The target was a fibronectin type-III domain-containing protein from Arcicella.

Target sequence: MPKITILRSFKRYREDELNIKTSTIIQSLTGNPHFPTPQPSLEEINQSRIAFLDALVASRTGSKQATLYKKECRSILEKQLELLGLYVNMNCFDNEVIAQSSGFDVKKKGKPVGILSKPSNLTVVNGPVKGTLIANIDRIHRAKSYIYQITTSPITETSIWETHIISRKKMVFENLQSGTEYAIKVAAVGKEPMLVYSDVVFSYVL

Starting nanobody binder (numbered sequentially, as is the target): QVQLQESGGGLVQPGGSLRLSCAASGTTFPPLVMGWYRQAPGKERELVASITVKGVTLYAESVEGRFTISRDNVKNTLYLQMNSLKPEDTAMYYCRDYNFGSWGQGTQVTVSS

In silico complex, binder last:
């Protein structure tokens, strides 16, 4: 898979930006040894640029005819630039420096964020207030938040887990029943949707 | 390379008409944008009319309503119908292919009594 992308769409450029960008691309490709046979030719591109500029001047009258003519001249230039961008992409061989020498805008593909690690060192202790458990884990790099789940022991297939989503690695569970054993687990949440839960930790309240 | 050959110029009285033709050769595809320019003695070339491959036209103010540009994409031929000619239309008329920047050799139009 290519590591770079040549930006080949000019539909959102302002008219002056399109003219300037086209001129920059022509200058960058003229005499460039990495791109010896541009298609469309640089002369074809420049003549379409000139036709578009003439259409811009003519459209200052505001007539419907002049506006339609300008729009078609722009469409011709945009299609030619798109094709030139394909030529550049095929001939840059995924080399960023070579691609940037073309005058086209270049973007690198971002690396995916990895699957977050299984939380470790989950500890659960009684808090200072009766009916309170404090759960804590080691911080997980790139975690945006944490999902804590709690249920009463014993765990069965019909157990209903109460879910708590928080931005911190420490969770305080309140209003629990004294003398009851609880089961707690946690997952870190990042950019990826996949979740990996910790081992379950059991604790009696009070 | 595209080659352009103009024809149809000549001497005409004021109020008369002429039809210019420009045959394009050296390509298998119709040119995307073509136009007519003119140059009077001592003046720079000026755009008279242009037309895209889809038939969208543009005219100079001085000729609008009197001149009609058209093209035949099968024959690769560009036309200029000039009606109600005036002495100020006297010039050498050139065909241009915008896609390759080619010019024809020109055809003289002279409007005089």
């Amino acid at each position: 898979m290519p590591k770079i992308t040549i930006l080949r769409s000019f539909k959102r450029y302002r008219e002056d930006e399109l003219n300037i960008k086209t001129s920059t691309i022509i200058q960058s490709l003229t005499g460039n040894p990495h791109f010896p046979t541009p298609q469309p030719s640089l002369e074809e591109i420049n003549q379409s640029r000139i036709a578009f500029l003439d259409a811009l001047v003519a459209s200052r009258t505001g007539s419907k005819q002049a506006t339609l003519y300008k729009k078609e001249c722009r469409s011709i230039l945009e299609k030619q630039l798109e094709l030139l961008g394909l030529y550049v992409n095929m001939n840059c061989f995924d080399n960023e420096v070579i691609a940037q020498s073309s005058g086209f805008d270049v973007k690198k593909k971002g690396k995916p964020v990895g699957i977050l690690s299984k939380p470790s060192n989950l500890t659960v202790v009684n808090g200072p207030v009766k009916g309170t458990l404090i759960a804590n884990i080691d911080r997980i790099h790139r975690a945006k938040s944490y999902i804590y789940q709690i249920t009463t022991s014993p765990i069965t297939e019909t157990s209903i887990w109460e879910t708590h989503i928080i931005s911190r690695k420490k969770m305080v569970f309140e209003n629990l029943q004294s003398g009851t054993e609880y089961a707690i687990k946690v997952a870190a949440v990042g950019k990826e949707p996949m979740l990996v839960y910790s081992d379950v930790v059991f604790s009696y309240v009070l | 390379q595209v080659q352009l050959q103009e024809s149809g110029g000549g001497l005409v009285q004021p109020g008369g008409s002429l039809r210019l033709s420009c045959a394009a050769s050296g390509t298998t595809f119709p040119p995307l944008v073509m136009g007519w320019y003119r140059q009077a003695p001592g003046k720079e070339r000026e755009l008279v009319a242009s037309i895209t491959v889809k038939g969208v036209t543009l005219y100079a103010e001085s000729v609008e309503g009197r001149f009609t540009i058209s093209r035949d994409n099968v024959k690769n031929t560009l036309y200029l119908q000039m009606n109600s000619l005036k002495p100020e239309d006297t010039a050498m008329y050139y065909c241009r292919d915008y896609n390759f920047g080619s010019w024809g050799q020109g055809t003289q139009v002279t409007v005089s009594s």

All structures and binding outcomes here were computed, with no affinity measurements behind them.

## Step 1: positions 29 and 53

With arginine in place of Phe29 and isoleucine in place of Val53, the binder was predicted to form a more stable complex. In CDR1, Phe29 had made no lasting contact, whereas Arg29 formed a salt bridge with target Glu44. Neither residue at CDR2 position 53 engaged the target. The charge pair was a plausible cause, but this step could not separate the substitutions. Both entered the baseline.

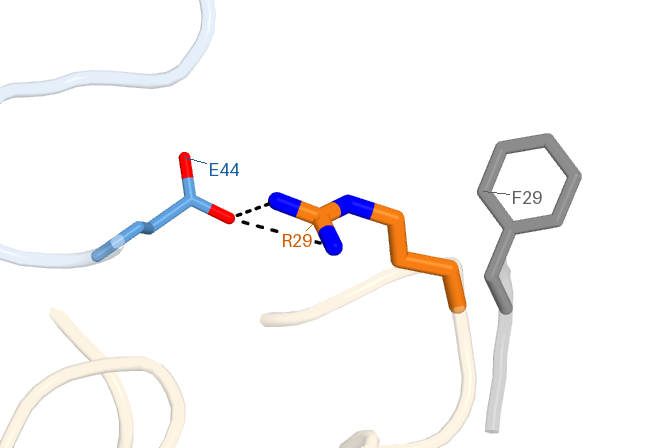
Arginine in place of Phe29 beside target Glu44, with the old side chain gray, the new one orange and target residues blue. Dashes in these pictures mark polar contacts in a single prediction; a bond that most other predictions lack is treated as absent in the text.

## Step 2: position 33

For predicted binding, alanine in place of Val33 was very harmful. This CDR1 valine had only grazed target Tyr69 and Ile76, yet the variant could not be placed reliably on the target. Such light contacts hardly explained the loss; valine may have supported the binder's own structure. Val33 was kept.

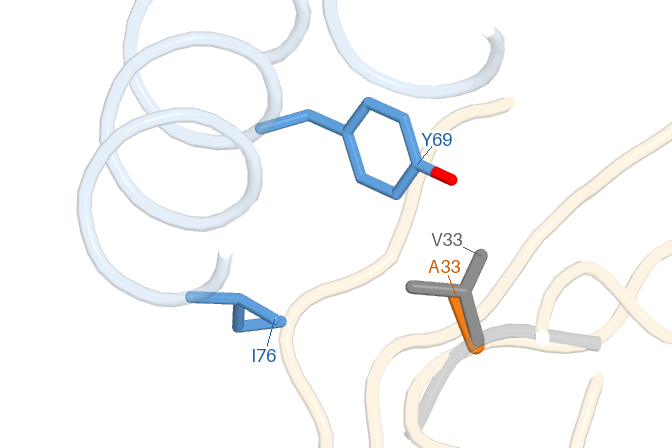
Alanine in place of Val33, with target Tyr69 and Ile76.

## Step 3: position 50

With isoleucine in place of the binder's Ser50, the computed strength of binding shrank sharply. The CDR2 serine had lain against target Tyr69 and hydrogen-bonded to it, while the variant had no dependable binding arrangement. Isoleucine lacks the hydroxyl and adds branched bulk, either of which could have disturbed the fit. The baseline stood.

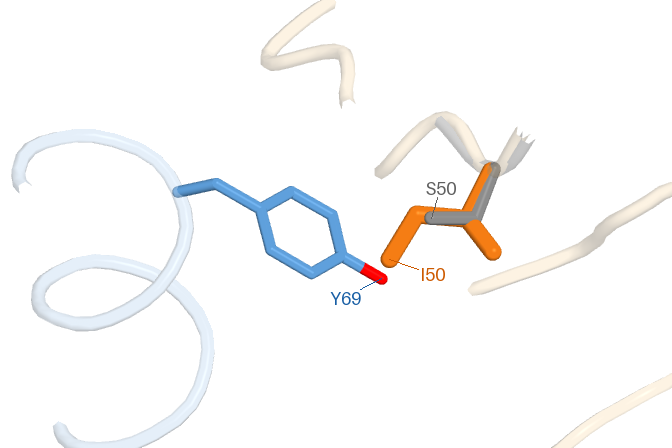
Isoleucine in place of Ser50 near target Tyr69, with the variant overlaid on the earlier pose.

## Step 4: position 31

The variant with leucine in place of Pro31 was predicted to bind far better and became the baseline. Neither residue touched the target consistently, so contacts did not explain the gain. Removing proline's backbone constraint may have let CDR1 settle more favorably.

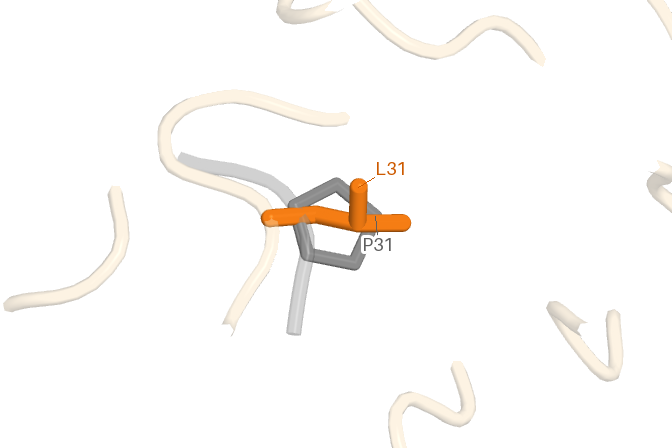
Leucine in place of Pro31, with no target residue near enough to be drawn.

## Step 5: position 101

Alanine in place of Gly101 yielded a much looser binder in the model and was discarded. The CDR3 glycine had brushed target Gln47, and alanine rested against it more fully. The added contact may have come at the expense of space, or of a backbone conformation that only glycine adopts easily.

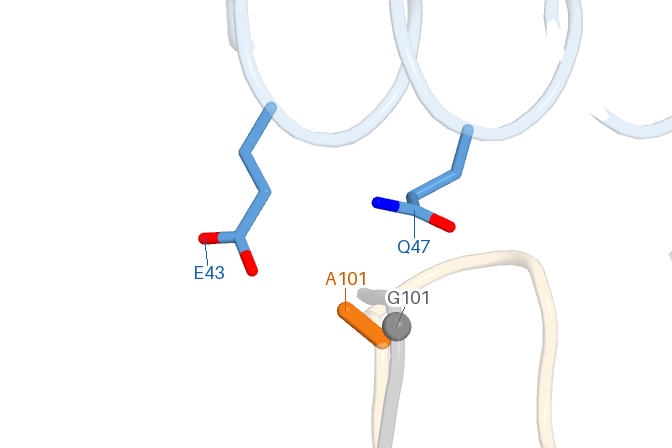
Alanine in place of Gly101, with target Glu43 and Gln47.

## Step 6: position 101

Once the binder acquired aspartate in place of Gly101, the modelled complex was far less stable. Aspartate also pressed against target Gln47. Nearby target Glu43 might have repelled it, but the similar result with neutral alanine pointed to the loss of glycine itself. Gly101 remained.

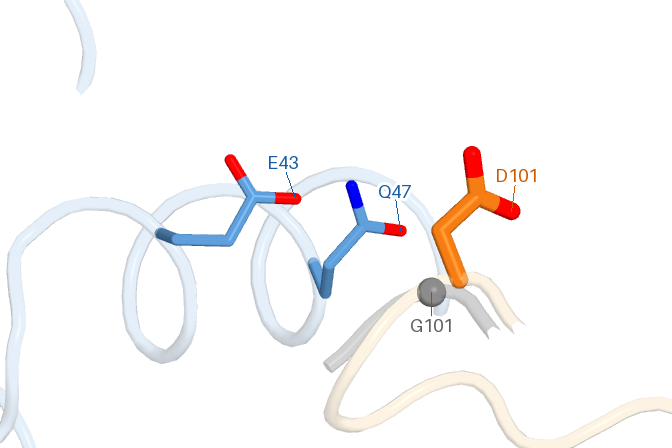
Aspartate in place of Gly101, with target Glu43 and Gln47.

## Step 7: positions 56 and 57

Asparagine in place of Val56, together with tryptophan in place of Thr57, was harmful to predicted binding. In CDR2, Asn56 preserved valine's contacts with target Leu68 and Tyr69 and added a hydrogen bond to target Glu72, as did binder Thr52 and the backbone of binder Lys54. Trp57 leaned on target Gln65 but lost threonine's backbone and side-chain hydrogen bonds to it. The gains at Glu72 may not have repaid that loss, although neither substitution could be blamed individually. The pair was dropped.

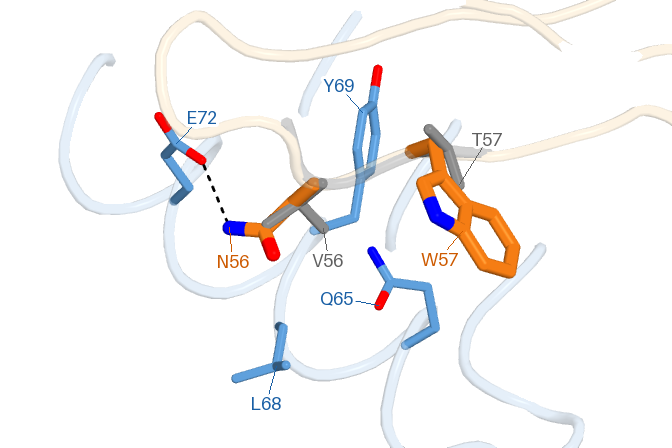
Asparagine in place of Val56 and tryptophan in place of Thr57, with target Gln65, Leu68, Tyr69 and Glu72 and the old binder overlaid on the new pose.

## Step 8: position 99

With threonine in place of Asn99, the predicted strength of binding grew, and the substitution joined the baseline. Both CDR3 residues only skimmed target Glu43, Glu44 and Gln47, leaving the gain unexplained by contacts. The β-branched threonine may have steadied the loop.

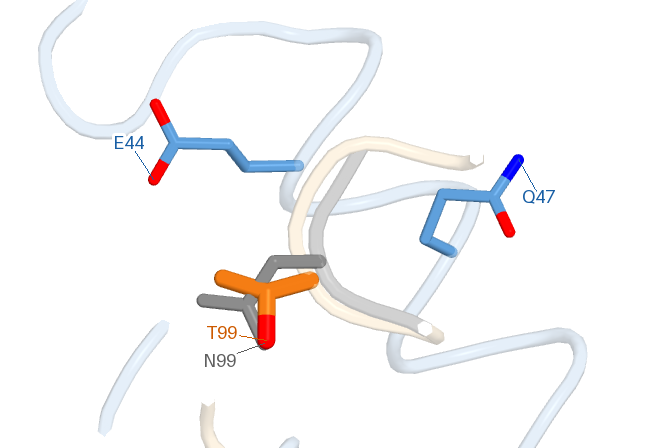
Threonine in place of Asn99, with target Glu44 and Gln47.

## Step 9: position 98

The variant with leucine in place of Tyr98 was predicted to bind worse. The CDR3 tyrosine had covered target Ile50 and Ala51 and hydrogen-bonded to target Asp54. Leucine, shorter and without a hydroxyl, made only glancing contact with target Gln47, Ser48 and Ala51. Binder Arg96 also exchanged its salt bridge with Asp54 for a hydrogen bond to target Gln47. Tyrosine seemed to suit this mixed nonpolar and acidic patch, and it was retained.

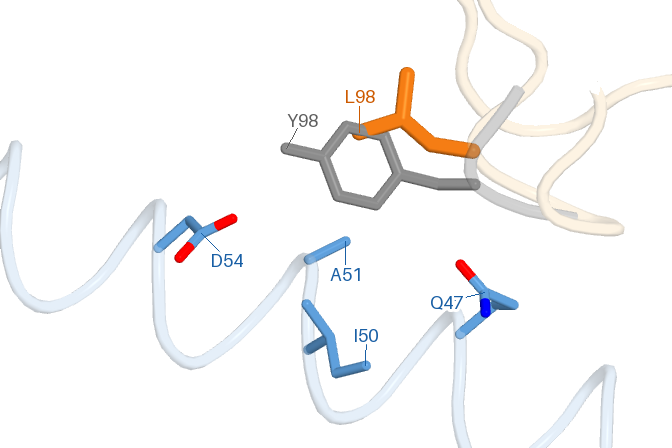
Leucine in place of Tyr98, with target Gln47, Ile50, Ala51 and Asp54.

## Step 10: position 57

Glycine in place of Thr57 yielded a looser binder by computation and was not adopted. The backbone hydrogen bond to target Gln65 survived, so no lost contact accounted for the result. Glycine's flexibility may have made this part of CDR2 costlier to hold in position.

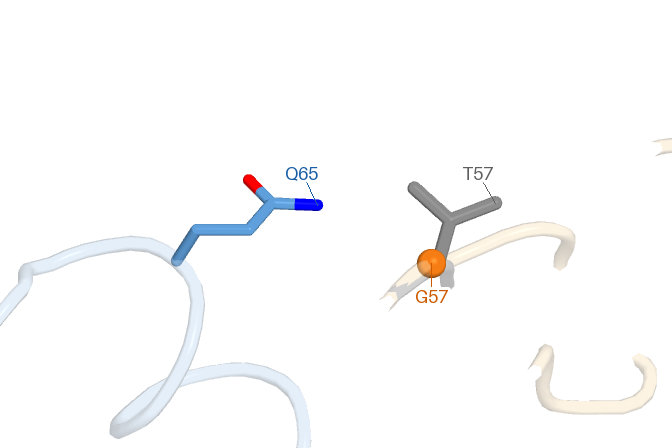
Glycine in place of Thr57, with target Gln65.

## Step 11: positions 98 and 99

Given lysine in place of Tyr98 and histidine in place of Thr99, the binder was expected to form a far less stable complex. Lys98 hydrogen-bonded to target Tyr69, giving up tyrosine's contacts with target Ile50, Ala51 and Asp54. His99, like threonine, stayed marginal, grazing target Glu44, Gln47, Ser48 and Ile76. Binder Arg96 again lost its salt bridge. This resembled step 9, though histidine's share of the loss was unknown. Neither substitution was kept.

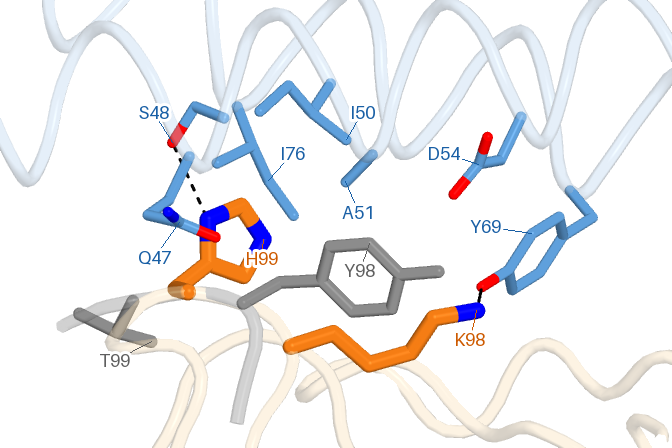
Lysine in place of Tyr98 and histidine in place of Thr99, with target residues including Ile50, Ala51, Asp54 and Tyr69.

## Step 12: position 29

For modelled binding, tyrosine in place of Arg29 was detrimental. The salt bridge with target Glu44 disappeared, and tyrosine, like the original phenylalanine, found no stable partner. This supported a role for the positive charge, and Arg29 stayed.

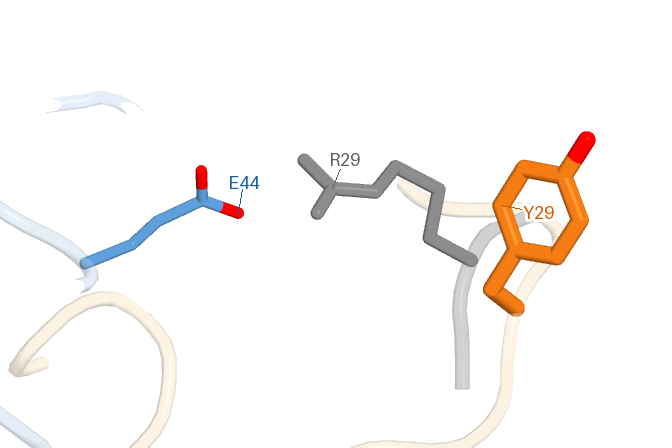
Tyrosine in place of Arg29, with target Glu44.

## Step 13: position 33

With methionine in place of Val33, the predicted strength of binding fell steeply. Valine had lightly touched target Tyr69, Cys73 and Ile76, whereas methionine lay against target Ser48, Ala51, Cys73 and Ile76. Since alanine had also fared badly, the site appeared to need valine's size and shape more than extra contact. The baseline was unchanged.

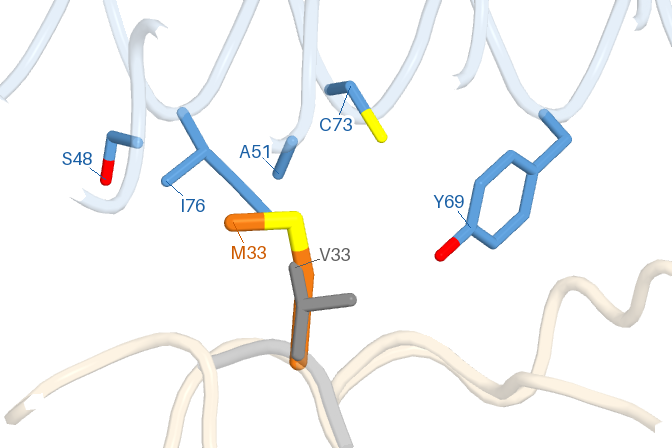
Methionine in place of Val33, with target Ser48, Ala51, Tyr69, Cys73 and Ile76.

## Step 14: position 101

The variant with arginine in place of Gly101 was predicted to bind far worse and was set aside. Where glycine had skimmed target Glu43 and Gln47, arginine formed a salt bridge with the former and rested on the latter, but binder Arg96 lost its bridge to target Asp54. Neutral, acidic and basic replacements had all been costly, suggesting a need for glycine's smallness or backbone freedom.

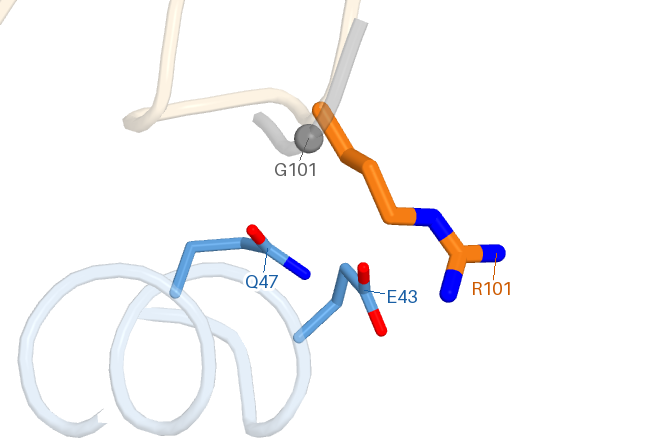
Arginine in place of Gly101, with target Glu43 and Gln47.

## Step 15: position 58

Glutamate in place of the binder's Leu58 yielded a much looser predicted binder and was rejected. The CDR2 leucine had nestled against target Ala66 and Tyr69, while the variant's placement was uncertain. A carboxylate was probably ill suited to this largely nonpolar surface.

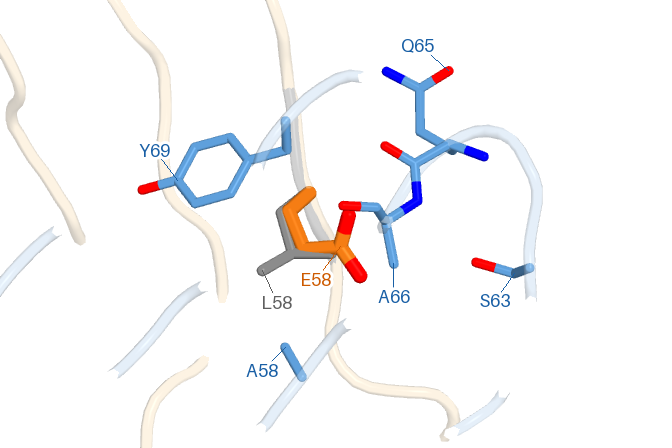
Glutamate in place of Leu58, overlaid on the earlier pose, with target Ala58, Ser63, Gln65, Ala66 and Tyr69.

## Final design and target preferences

The best design was the baseline from step 8, carrying Arg29, Leu31, Ile53 and Thr99. It was predicted to bind far better than the starting nanobody, with a confidently modelled interface.

Final sequence: QVQLQESGGGLVQPGGSLRLSCAASGTTRPLLVMGWYRQAPGKERELVASITIKGVTLYAESVEGRFTISRDNVKNTLYLQMNSLKPEDTAMYYCRDYTFGSWGQGTQVTVSS

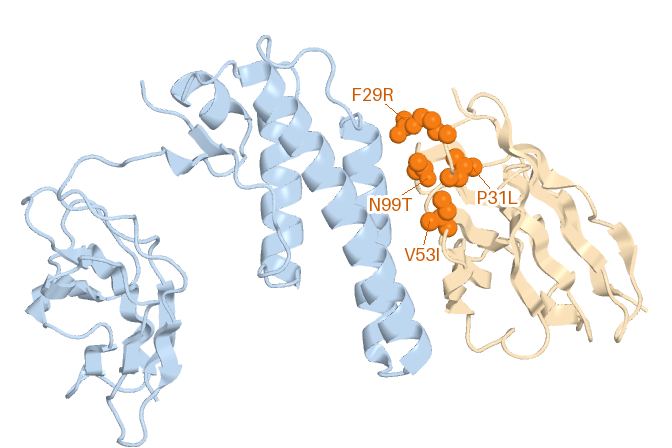
The final complex, with the target pale blue, the binder pale orange and side chains that differ from the start as orange spheres.

On this helical surface, the predictions favored a small hydroxyl side chain at binder position 50 and a nonpolar one at 58, both against target Tyr69, with threonine at 57 beside target Gln65. They also favored arginine at binder position 29, opposite target Glu44, and tyrosine at 98, which shared target Asp54 with binder Arg96. Binder Leu32, Thr52, Lys54, Val56 and Phe100 completed the interface but were never varied alone. Leucine at 31 and threonine at 99 helped without new contacts.

The predictions disfavored resizing binder Val33, replacing Gly101 or Tyr98, and introducing isoleucine at 50, glycine at 57 or an acid at 58, even where a substitution added contact with the target.